The target is Diphthamide biosynthesis protein 4 from Cimicomorpha, possibly just one domain of it.

Target sequence: MDNYYEILGCRPEAKLEELKESYHKLLLEYHPDKRTSSSEYFHKINEAWTTLRDPKERKLYDEILRQKELEEQTFLYGNYSLREMTHEPTTGMYSFPCRCGGMYNFTKKDFEEFNSYLVGCDQCSLMISVDLQT

Starting binder: PFLLFNMKVRMPSLEKLLKNFEKIVLYAMQQALEESDKIVEMEIDFGTDEDGSSVMTLRFYEDEEDNQ

Co-folded model of the target and the binder:
């Protein structure tokens, strides 16, 4: 979900005048009278401005945003089942490609007798969770 | 207490594992709490696999309440 600063096309550090200028520019571009298919985005623009224009509401929003960003600083890329892994029967190796170009590699011995298994990419800091009960 | 949930975590290096330690524990705890709200103990063990990868094992235990 885009945050309010992204909706207005502004940095989180933007001064009120910068937010106001962006808001007015976007109103002119996305006003319902000008664009029949843009009414949902117009409402998002107004919601963003209504919150960020008020210093008290902006401070509350910034704290909520900061908390969400801390939660999203998770190392975990996703949760996958064993069936989604590539399995090489001759070696017993399971593998899954990382978006960075590296791989997640493991064998059946790695997850035997466990309810859950996390494995890190061999190139970057991302991890995946492998669901062992499917 | 009896074993409710365990998780194995494998990372290419100990440095990478320790950098993510808090996040791993939090994630594991969240998964265990989906199984039970009566967790009384957590055990964490560190090790190294045969290929040199760093391994962390988390075990969560549940107590059987008996008229408390």
């Amino acid at each position: 979900m885009d945050n309010y600063y992204e909706i207005l096309g502004c940095r989180p550090e933007a001064k009120l005048e910068e937010l106001k200028e962006s808001y007015h520019k976007l109103l002119l571009e996305y006003h319902p009278d000008k664009r029949t298919s843009s009414s949902e985005y117009f409402h998002k623009i107004n919601e963003a401005w209504t919150t960020l224009r008020d210093p008290k509401e902006r401070k509350l929003y910034d704290e909520i945003l900061r908390q969400k960003e801390l939660e999203e600083q998770t190392f975990l890329y996703g949760n996958y089942s064993l069936r989604e892994m590539t399995h090489e029967p001759t070696t017993g190796m399971y593998s899954f490609p990382c978006r960075c170009g590296g791989m997640y590699n493991f064998t059946k011995k790695d997850f035997e007798e466990f309810n859950s298994y996390l494995v890190g990419c061999d190139q970057c800091s991302l991890m995946i969770s492998v669901d062992l009960q499917t | 207490p009896f074993l409710l949930f365990n998780m194995k975590v494998r990372m290419p290096s100990l440095e990478k594992l320790l950098k993510n330690f808090e996040k791993i524990v939090l994630y594991a705890m969240q998964q265990a709490l989906e199984e039970s709200d009566k967790i009384v103990e957590m055990e964490i063990d560190f090790g190294t696999d045969e290929d040199g990868s760093s391994v962390m094992t988390l075990r969560f235990y549940e107590d059987e309440e008996d008229n408390q």

Every structure here is computed, and every verdict on binding comes from a prediction of the interface, not from a measurement.

## Trial 1: Two first-strand positions

L4->M and N6->S change the binder's first strand. L4 only grazes the target's N115, while N6 hydrogen-bonds to the backbone of E113 and N115 and rests against F114.

Predicted binding is about the same, so the starting design remains the current lead. S6 gives up E113 and F114 but keeps the backbone pairing with N115 and S116, and it still hydrogen-bonds to N115. That may be all this position needs.

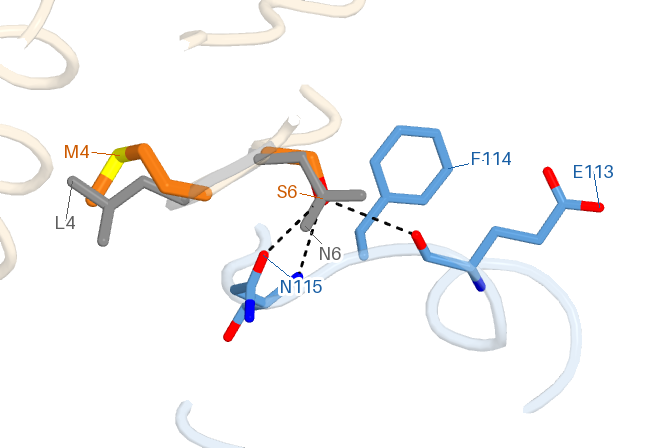
N6->S and L4->M near the target's E113, F114 and N115, with old side chains in gray, new ones in orange and target residues in blue. Each close-up shows one of several predicted models, with close polar atoms joined by dashes; the description keeps to bonds found in a majority of the models.

## Trial 2: Strand and helix together

N6->Q lengthens the side chain beside the target's E113 to N115. Y27->E replaces a tyrosine on the binder's first helix that lies against the target's F75, L76 and L118 and hydrogen-bonds to S129.

The variant is predicted to bind far more weakly, and the model cannot place it with confidence. A charge on that hydrophobic patch is a plausible cause, though the glutamine may contribute.

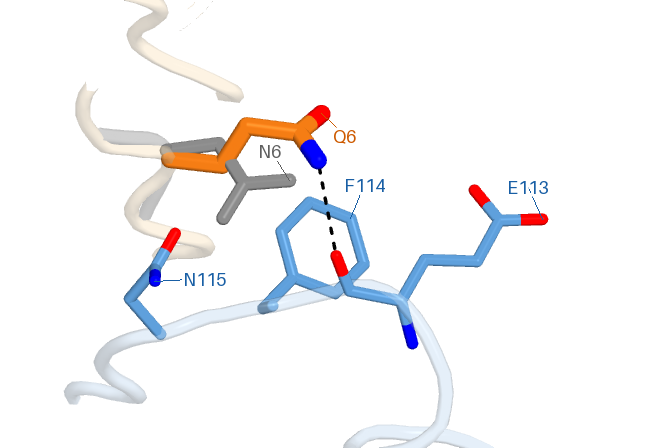
N6->Q beside the target's E113, F114 and N115.

## Trial 3: Adding hydroxyl groups

The mutations are F5->Y, V9->S and K16->S. F5 sits against the target's N115 and S116, and V9 against L118. K16, on the helix, touches S125 and hydrogen-bonds to the backbone of C124.

Together they are predicted to impair binding. Y5 adds a hydrogen bond to S116, but S9 only brushes L118 and M127, and S16 has no stable partner. The lost packing probably outweighs the new bond.

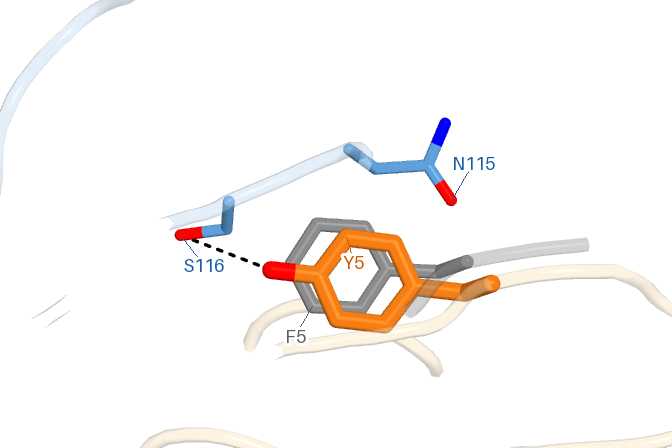
F5->Y with the target's N115 and S116.

## Trial 4: Reversing a charge

F5->H changes the ring beside the target's N115 and S116. K8->E replaces a lysine that forms a salt bridge with the target's D110 and lies along F114 and Y117.

Weaker binding is predicted. E8 gains a hydrogen bond to Y117 but puts a negative charge near D110, while H5 trades its packing for a hydrogen bond to S116. The binder's N6 also loses its backbone bond to S116, so both repulsion and looser strand pairing could be involved.

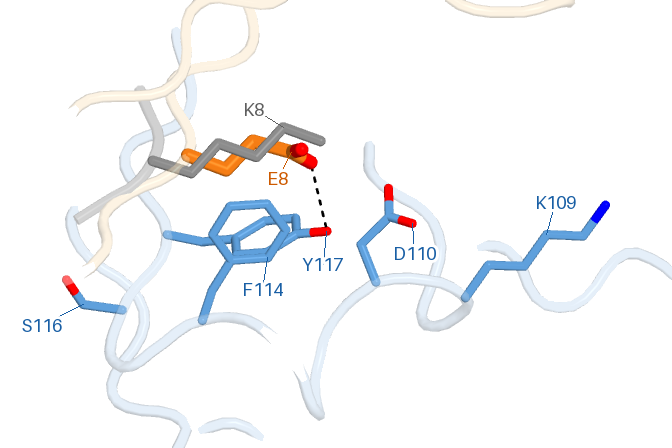
K8->E among the target's K109, D110, F114, S116 and Y117.

## Trial 5: Histidine at position 6

N6->H puts a ring in place of the asparagine that bonds to the target's backbone at E113 and N115.

This single mutation is predicted to impair binding. H6 keeps most of the local contacts, but the binder's K8 and R10 lose their hydrogen bonds to the backbone of D110 and N105, respectively. Since the smaller serine was tolerated, the ring's bulk may be nudging the strand out of place.

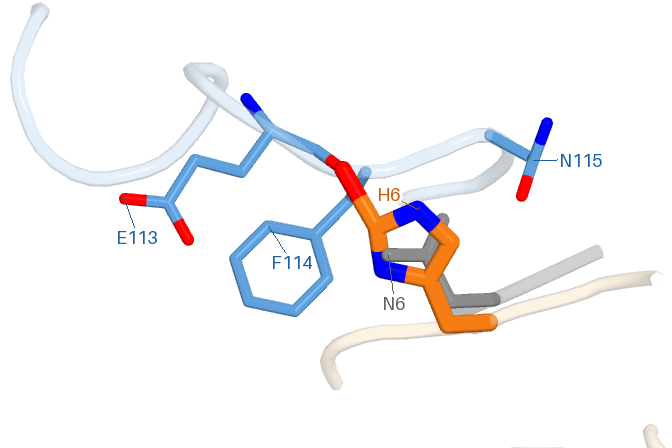
N6->H next to the target's E113, F114 and N115.

## Trial 6: Farther along the helix

E35->Y replaces a glutamate on the binder's first helix that has no consistent contact with the target.

The design is predicted to bind more tightly and becomes the current lead. Y35 makes only glancing contact with the target's N115, which does little to explain the gain. Removing a negative charge or steadying the binder's fold might help.

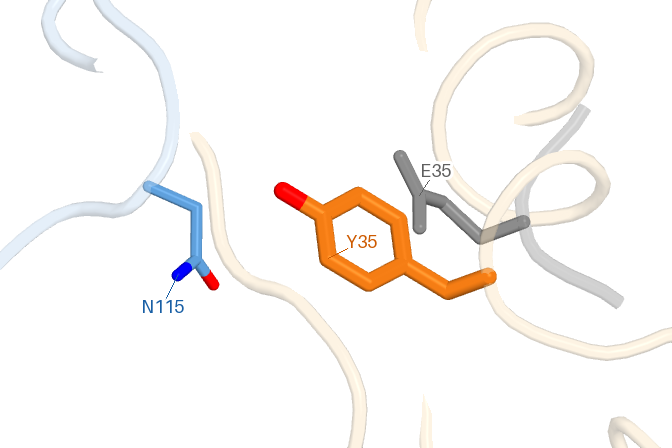
E35->Y and the target's N115.

## Trial 7: Three changes along the strand

F5->M, K8->S and R10->Y all fall on the first strand. F5 touches the target's N115 and S116. In the current lead, K8 and R10 both form salt bridges with D110 and lie against Y117.

The set is predicted to impair binding. Y10 finds the target's F106, T107 and V119, and the backbone pairing at 8 and 10 survives. However, both salt bridges vanish and M5 makes no lasting contact, losses that the new packing apparently cannot offset.

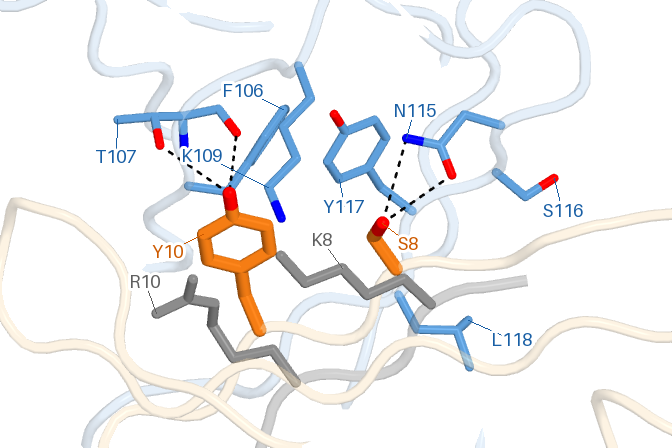
R10->Y and K8->S with the target's F106, T107, K109 and N115 to L118.

## Trial 8: Leucine, arginine and tyrosine

This trial combines F5->L, K8->R and K23->Y. F5 rests on the target's N115 and S116, K8 pairs with D110, and the helix residue K23 leans on F75.

Predicted binding is much weaker. R8 keeps the salt bridge but loses a hydrogen bond to the backbone of D110, and L5 hardly reaches its partners. Y23 actually touches more of the target, adding L76 and M127. The contacts do not account for so large a drop.

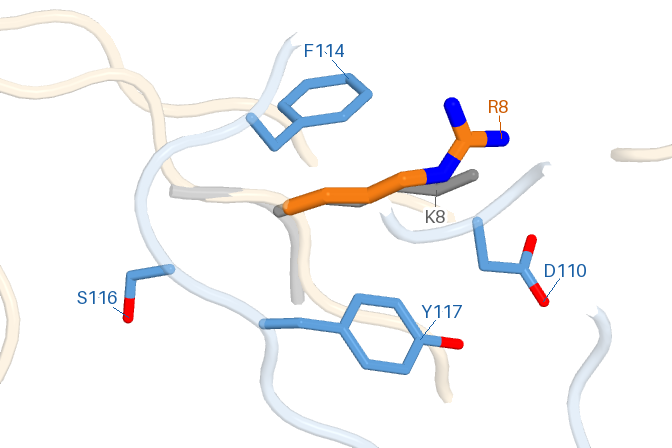
K8->R beside the target's D110, F114, S116 and Y117.

## Trial 9: Other hydrophobic side chains

F5->M, M7->A and Y27->I alter the residue beside the target's N115 and S116, along with two that meet L118. M7 also touches S116, while Y27 also covers F75 and L76 and bonds to S129.

The variant is predicted to bind more weakly. Neither A7 nor I27 reaches L118, the S129 bond is gone, and M5 retains only N115. Smaller side chains probably leave the hydrophobic patch underfilled.

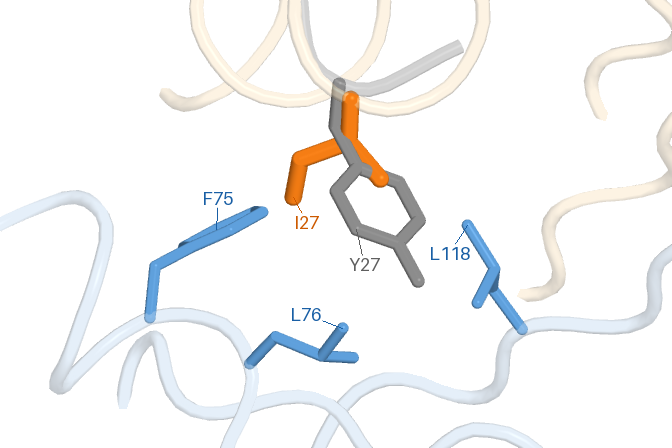
Y27->I with the target's F75, L76 and L118, the old binder overlaid on the new pose.

## Trial 10: Positions 7 and 27

M7->N and Y27->L revisit the binder residues that meet the target's L118 from strand and helix.

The pair is predicted to impair binding severely. N7 hydrogen-bonds to S116 but leaves L118, while L27 keeps L76 and L118 and loses F75 and S129. A polar group beside the patch and the missing aromatic ring could both be costly, and this trial cannot separate them.

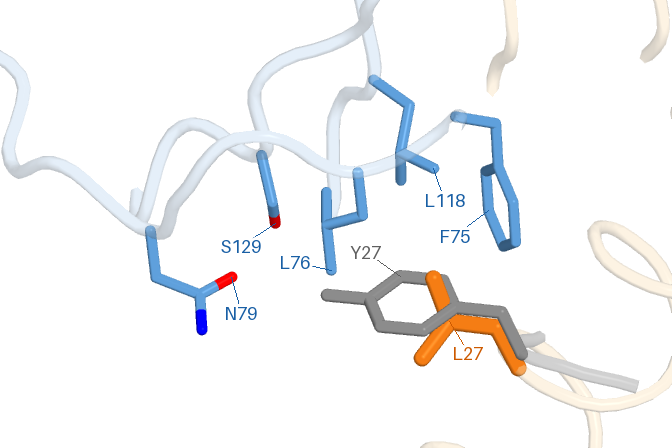
Y27->L among the target's F75, L76, N79, L118 and S129.

## Trial 11: Trimming two lysines

K8->A removes the lysine paired with the target's D110. K16->G removes one that, in the current lead, only skims Q123, C124 and S125.

Predicted binding hardly changes, and the current lead stays. G16 has no steady contact, but A8 still touches F114 and Y117 and keeps its backbone bonds to S116 and L118. The K8 salt bridge therefore looks dispensable, and its loss alone is unlikely to explain trials 4 and 7.

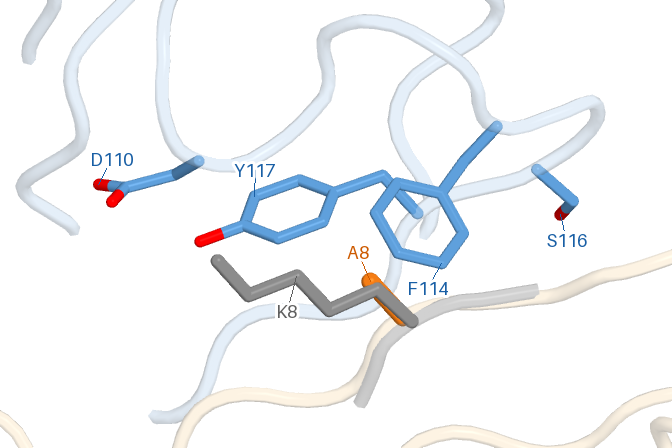
K8->A with the target's D110, F114, S116 and Y117.

## Trial 12: Proline in the third strand

S54->P changes a binder residue with no regular target contact.

The mutation is predicted to impair binding. P54 also stays clear of the target, but contacts shift elsewhere: the binder's I24 leaves F75, while P12 and K16 pick up G120 and C124. Proline lacks a backbone NH and often distorts strands, so the effect may travel through the binder's fold.

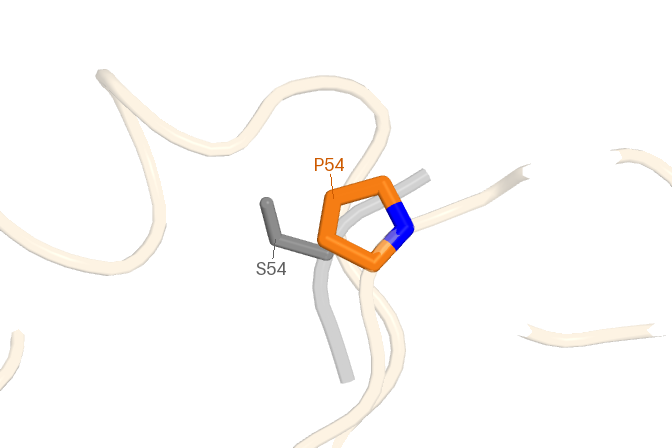
S54->P, with no target residue near enough to show.

## Trial 13: The loop after the first strand

P12->I and S13->K sit in the binder loop between the first strand and the helix. P12 just brushes the target's C121, and S13 has no stable contact.

Tighter binding is predicted, and both mutations enter the current lead. I12 settles against D122, while the binder's V9 gains M127 and K16 packs against C124, although K8 loses its salt bridge. K13 has no steady partner. A closer fit around the target's cysteine loop may explain the gain.

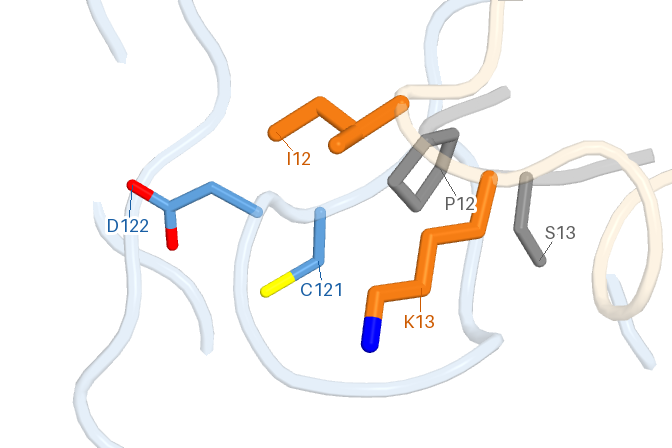
P12->I and S13->K near the target's C121 and D122.

## Trial 14: Loop, helix and sheet

I12->P restores the original proline, alongside K16->H and T57->E. I12 touches the target's D122, K16 meets Q123 and C124, and T57, on the third strand, rests against F114.

This combination is predicted to improve binding and becomes the current lead. P12 now lies along G120, C121 and D122. H16 packs against C124 and S125 and hydrogen-bonds to the backbone of C124, while E57 keeps F114. The binder's K19 gains a bond to S125, and K8 regains its salt bridge. Broader coverage of the loop seems a likely reason, though no single mutation can take the credit.

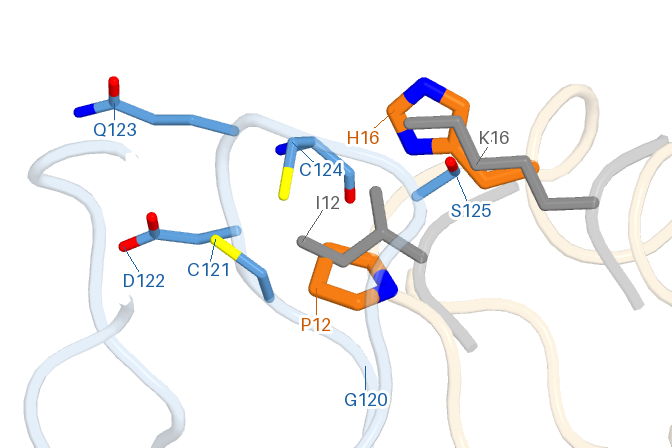
K16->H and I12->P along the target's loop from G120 to S125.

## Trial 15: Two amides and a valine

The mutations are K8->N, R10->Q and H16->V. K8 pairs with the target's D110, R10 lies on Y117 and bonds to the backbone of N105, and H16 holds C124 and S125.

The design is predicted to bind more weakly. N8 and Q10 preserve the strand pairing but lose the salt bridge and the N105 bond. V16 touches only S125, and the binder's K19 and N20 lose their hydrogen bonds to that serine. Since position 8 tolerated alanine, the loosened loop and the missing arginine are likelier causes.

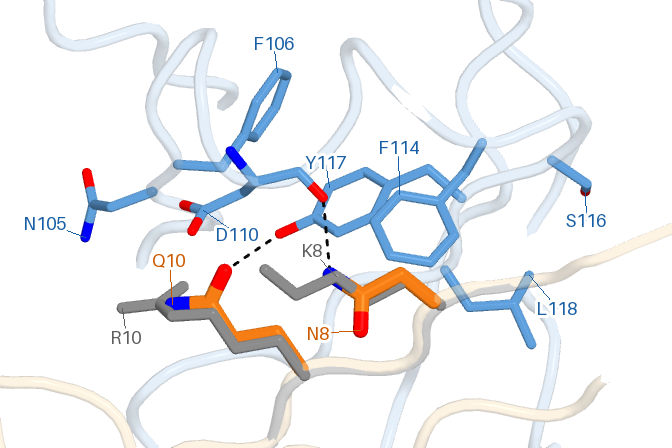
R10->Q and K8->N with the target's N105, F106, D110, F114 and S116 to L118.

## Trial 16: Two phenylalanines

F2->H and F21->Y change rings on the binder's first strand and helix, neither in steady contact with the target.

Predicted binding is essentially unchanged, so neither is kept. The new rings also stay off the target, which probably explains why their added polarity matters little.

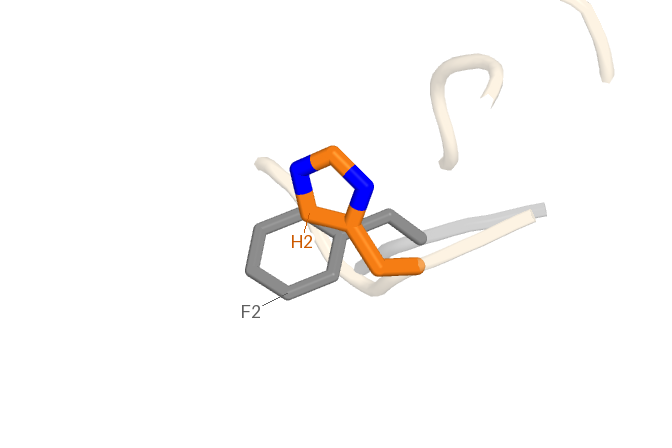
F2->H, with no target residue within drawing range.

## Trial 17: The helix and two strands

F21->Y returns with F46->L and V55->T, on the binder's second and third strands. None of the old residues holds on to the target.

The prediction stays level, and the current lead stands. The replacements form no lasting contacts. The binder's K8 loses its salt bridge to D110, another sign that this pairing is optional.

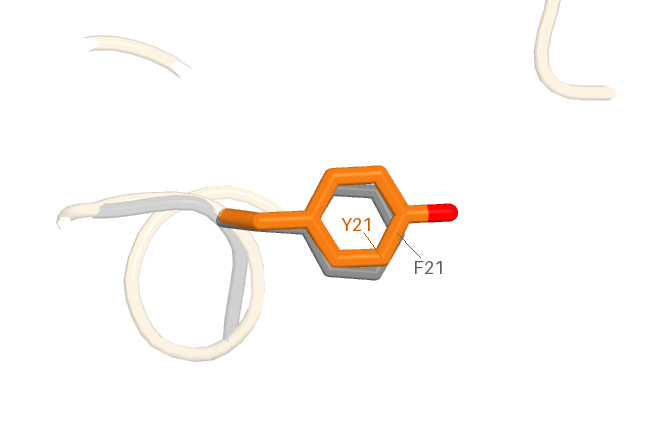
F21->Y, too far from the target for any of its residues to appear.

## Trial 18: The terminus and second strand

P1->N, E43->K and T48->V change the binder's first residue and two second-strand positions, all without stable target contacts.

There is no clear change in predicted binding, and none is carried forward. The new side chains also miss the target, so even the charge reversal seems to be tolerated.

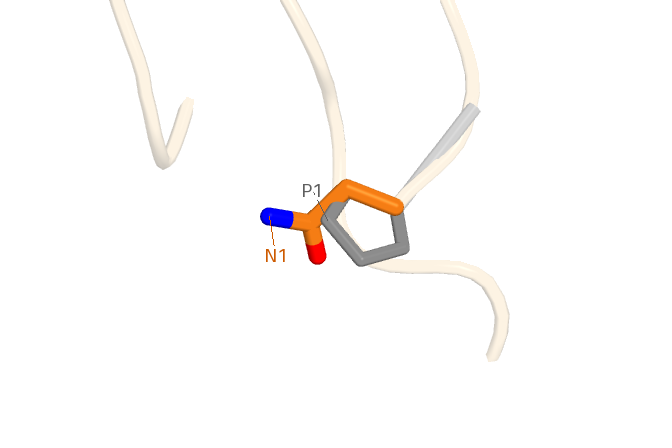
P1->N, with no target residue nearby to display.

## Trial 19: An acid on the helix

Q30->E joins F21->Y and V55->T. None of these binder positions has a regular partner on the target.

The variant is predicted to bind about as tightly as the current lead and is not adopted. The new residues make no steady contacts, and K8 again lets go of the target's D110 at no apparent cost.

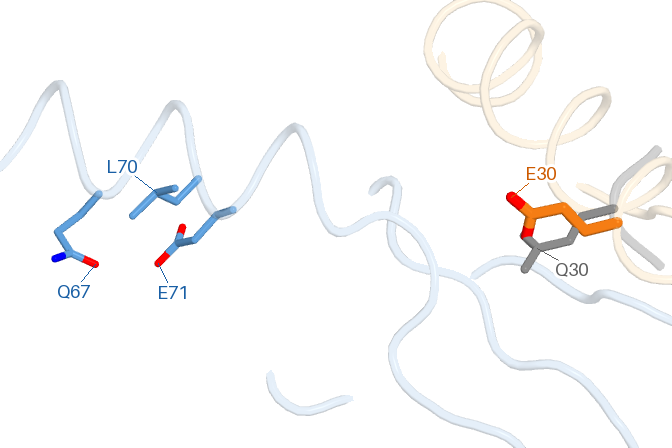
Q30->E with the target's Q67, L70 and E71.

## What this target wants

The best design comes from trial 14 and carries S13->K, K16->H, E35->Y and T57->E. Its interface is modelled with confidence, and it is predicted to bind far more tightly than the starting design.

Final binder: PFLLFNMKVRMPKLEHLLKNFEKIVLYAMQQALEYSDKIVEMEIDFGTDEDGSSVMELRFYEDEEDNQ

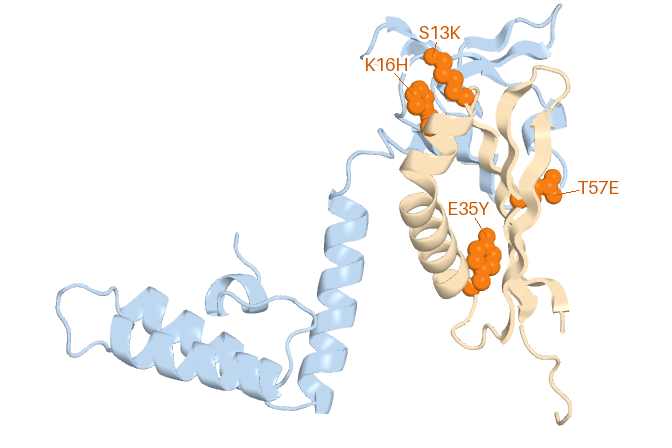
The final complex, with the target in pale blue, the binder in pale orange and side chains that differ from the start as orange spheres.

The predictions favor a binder strand that pairs, through the backbone of positions 6, 8 and 10, with the target from N115 to G120. Position 6 suits a small polar residue such as asparagine or serine. Position 8 can do without its positive charge, though an acid beside the target's D110 looks risky. F5 and R10 seem worth keeping, since every variant replacing either was predicted to bind more weakly, albeit always with other mutations present.

They also favor hydrophobic cover for the target's F75, L76, L118 and M127, supplied by the binder's M7, V9, M11, I24 and Y27. Tyrosine at 27 both spans the patch and bonds to S129. The target's loop from G120 to S125 appears well served by P12 and H16, with polar K19 and N20 hydrogen-bonding to S125. Tyrosine is preferred to glutamate at binder position 35, for reasons the contacts leave open.

On these predictions, the things to avoid are histidine at 6, proline at 54, and smaller or more polar replacements at 7, 9 and 27, though those three were only ever changed in combination.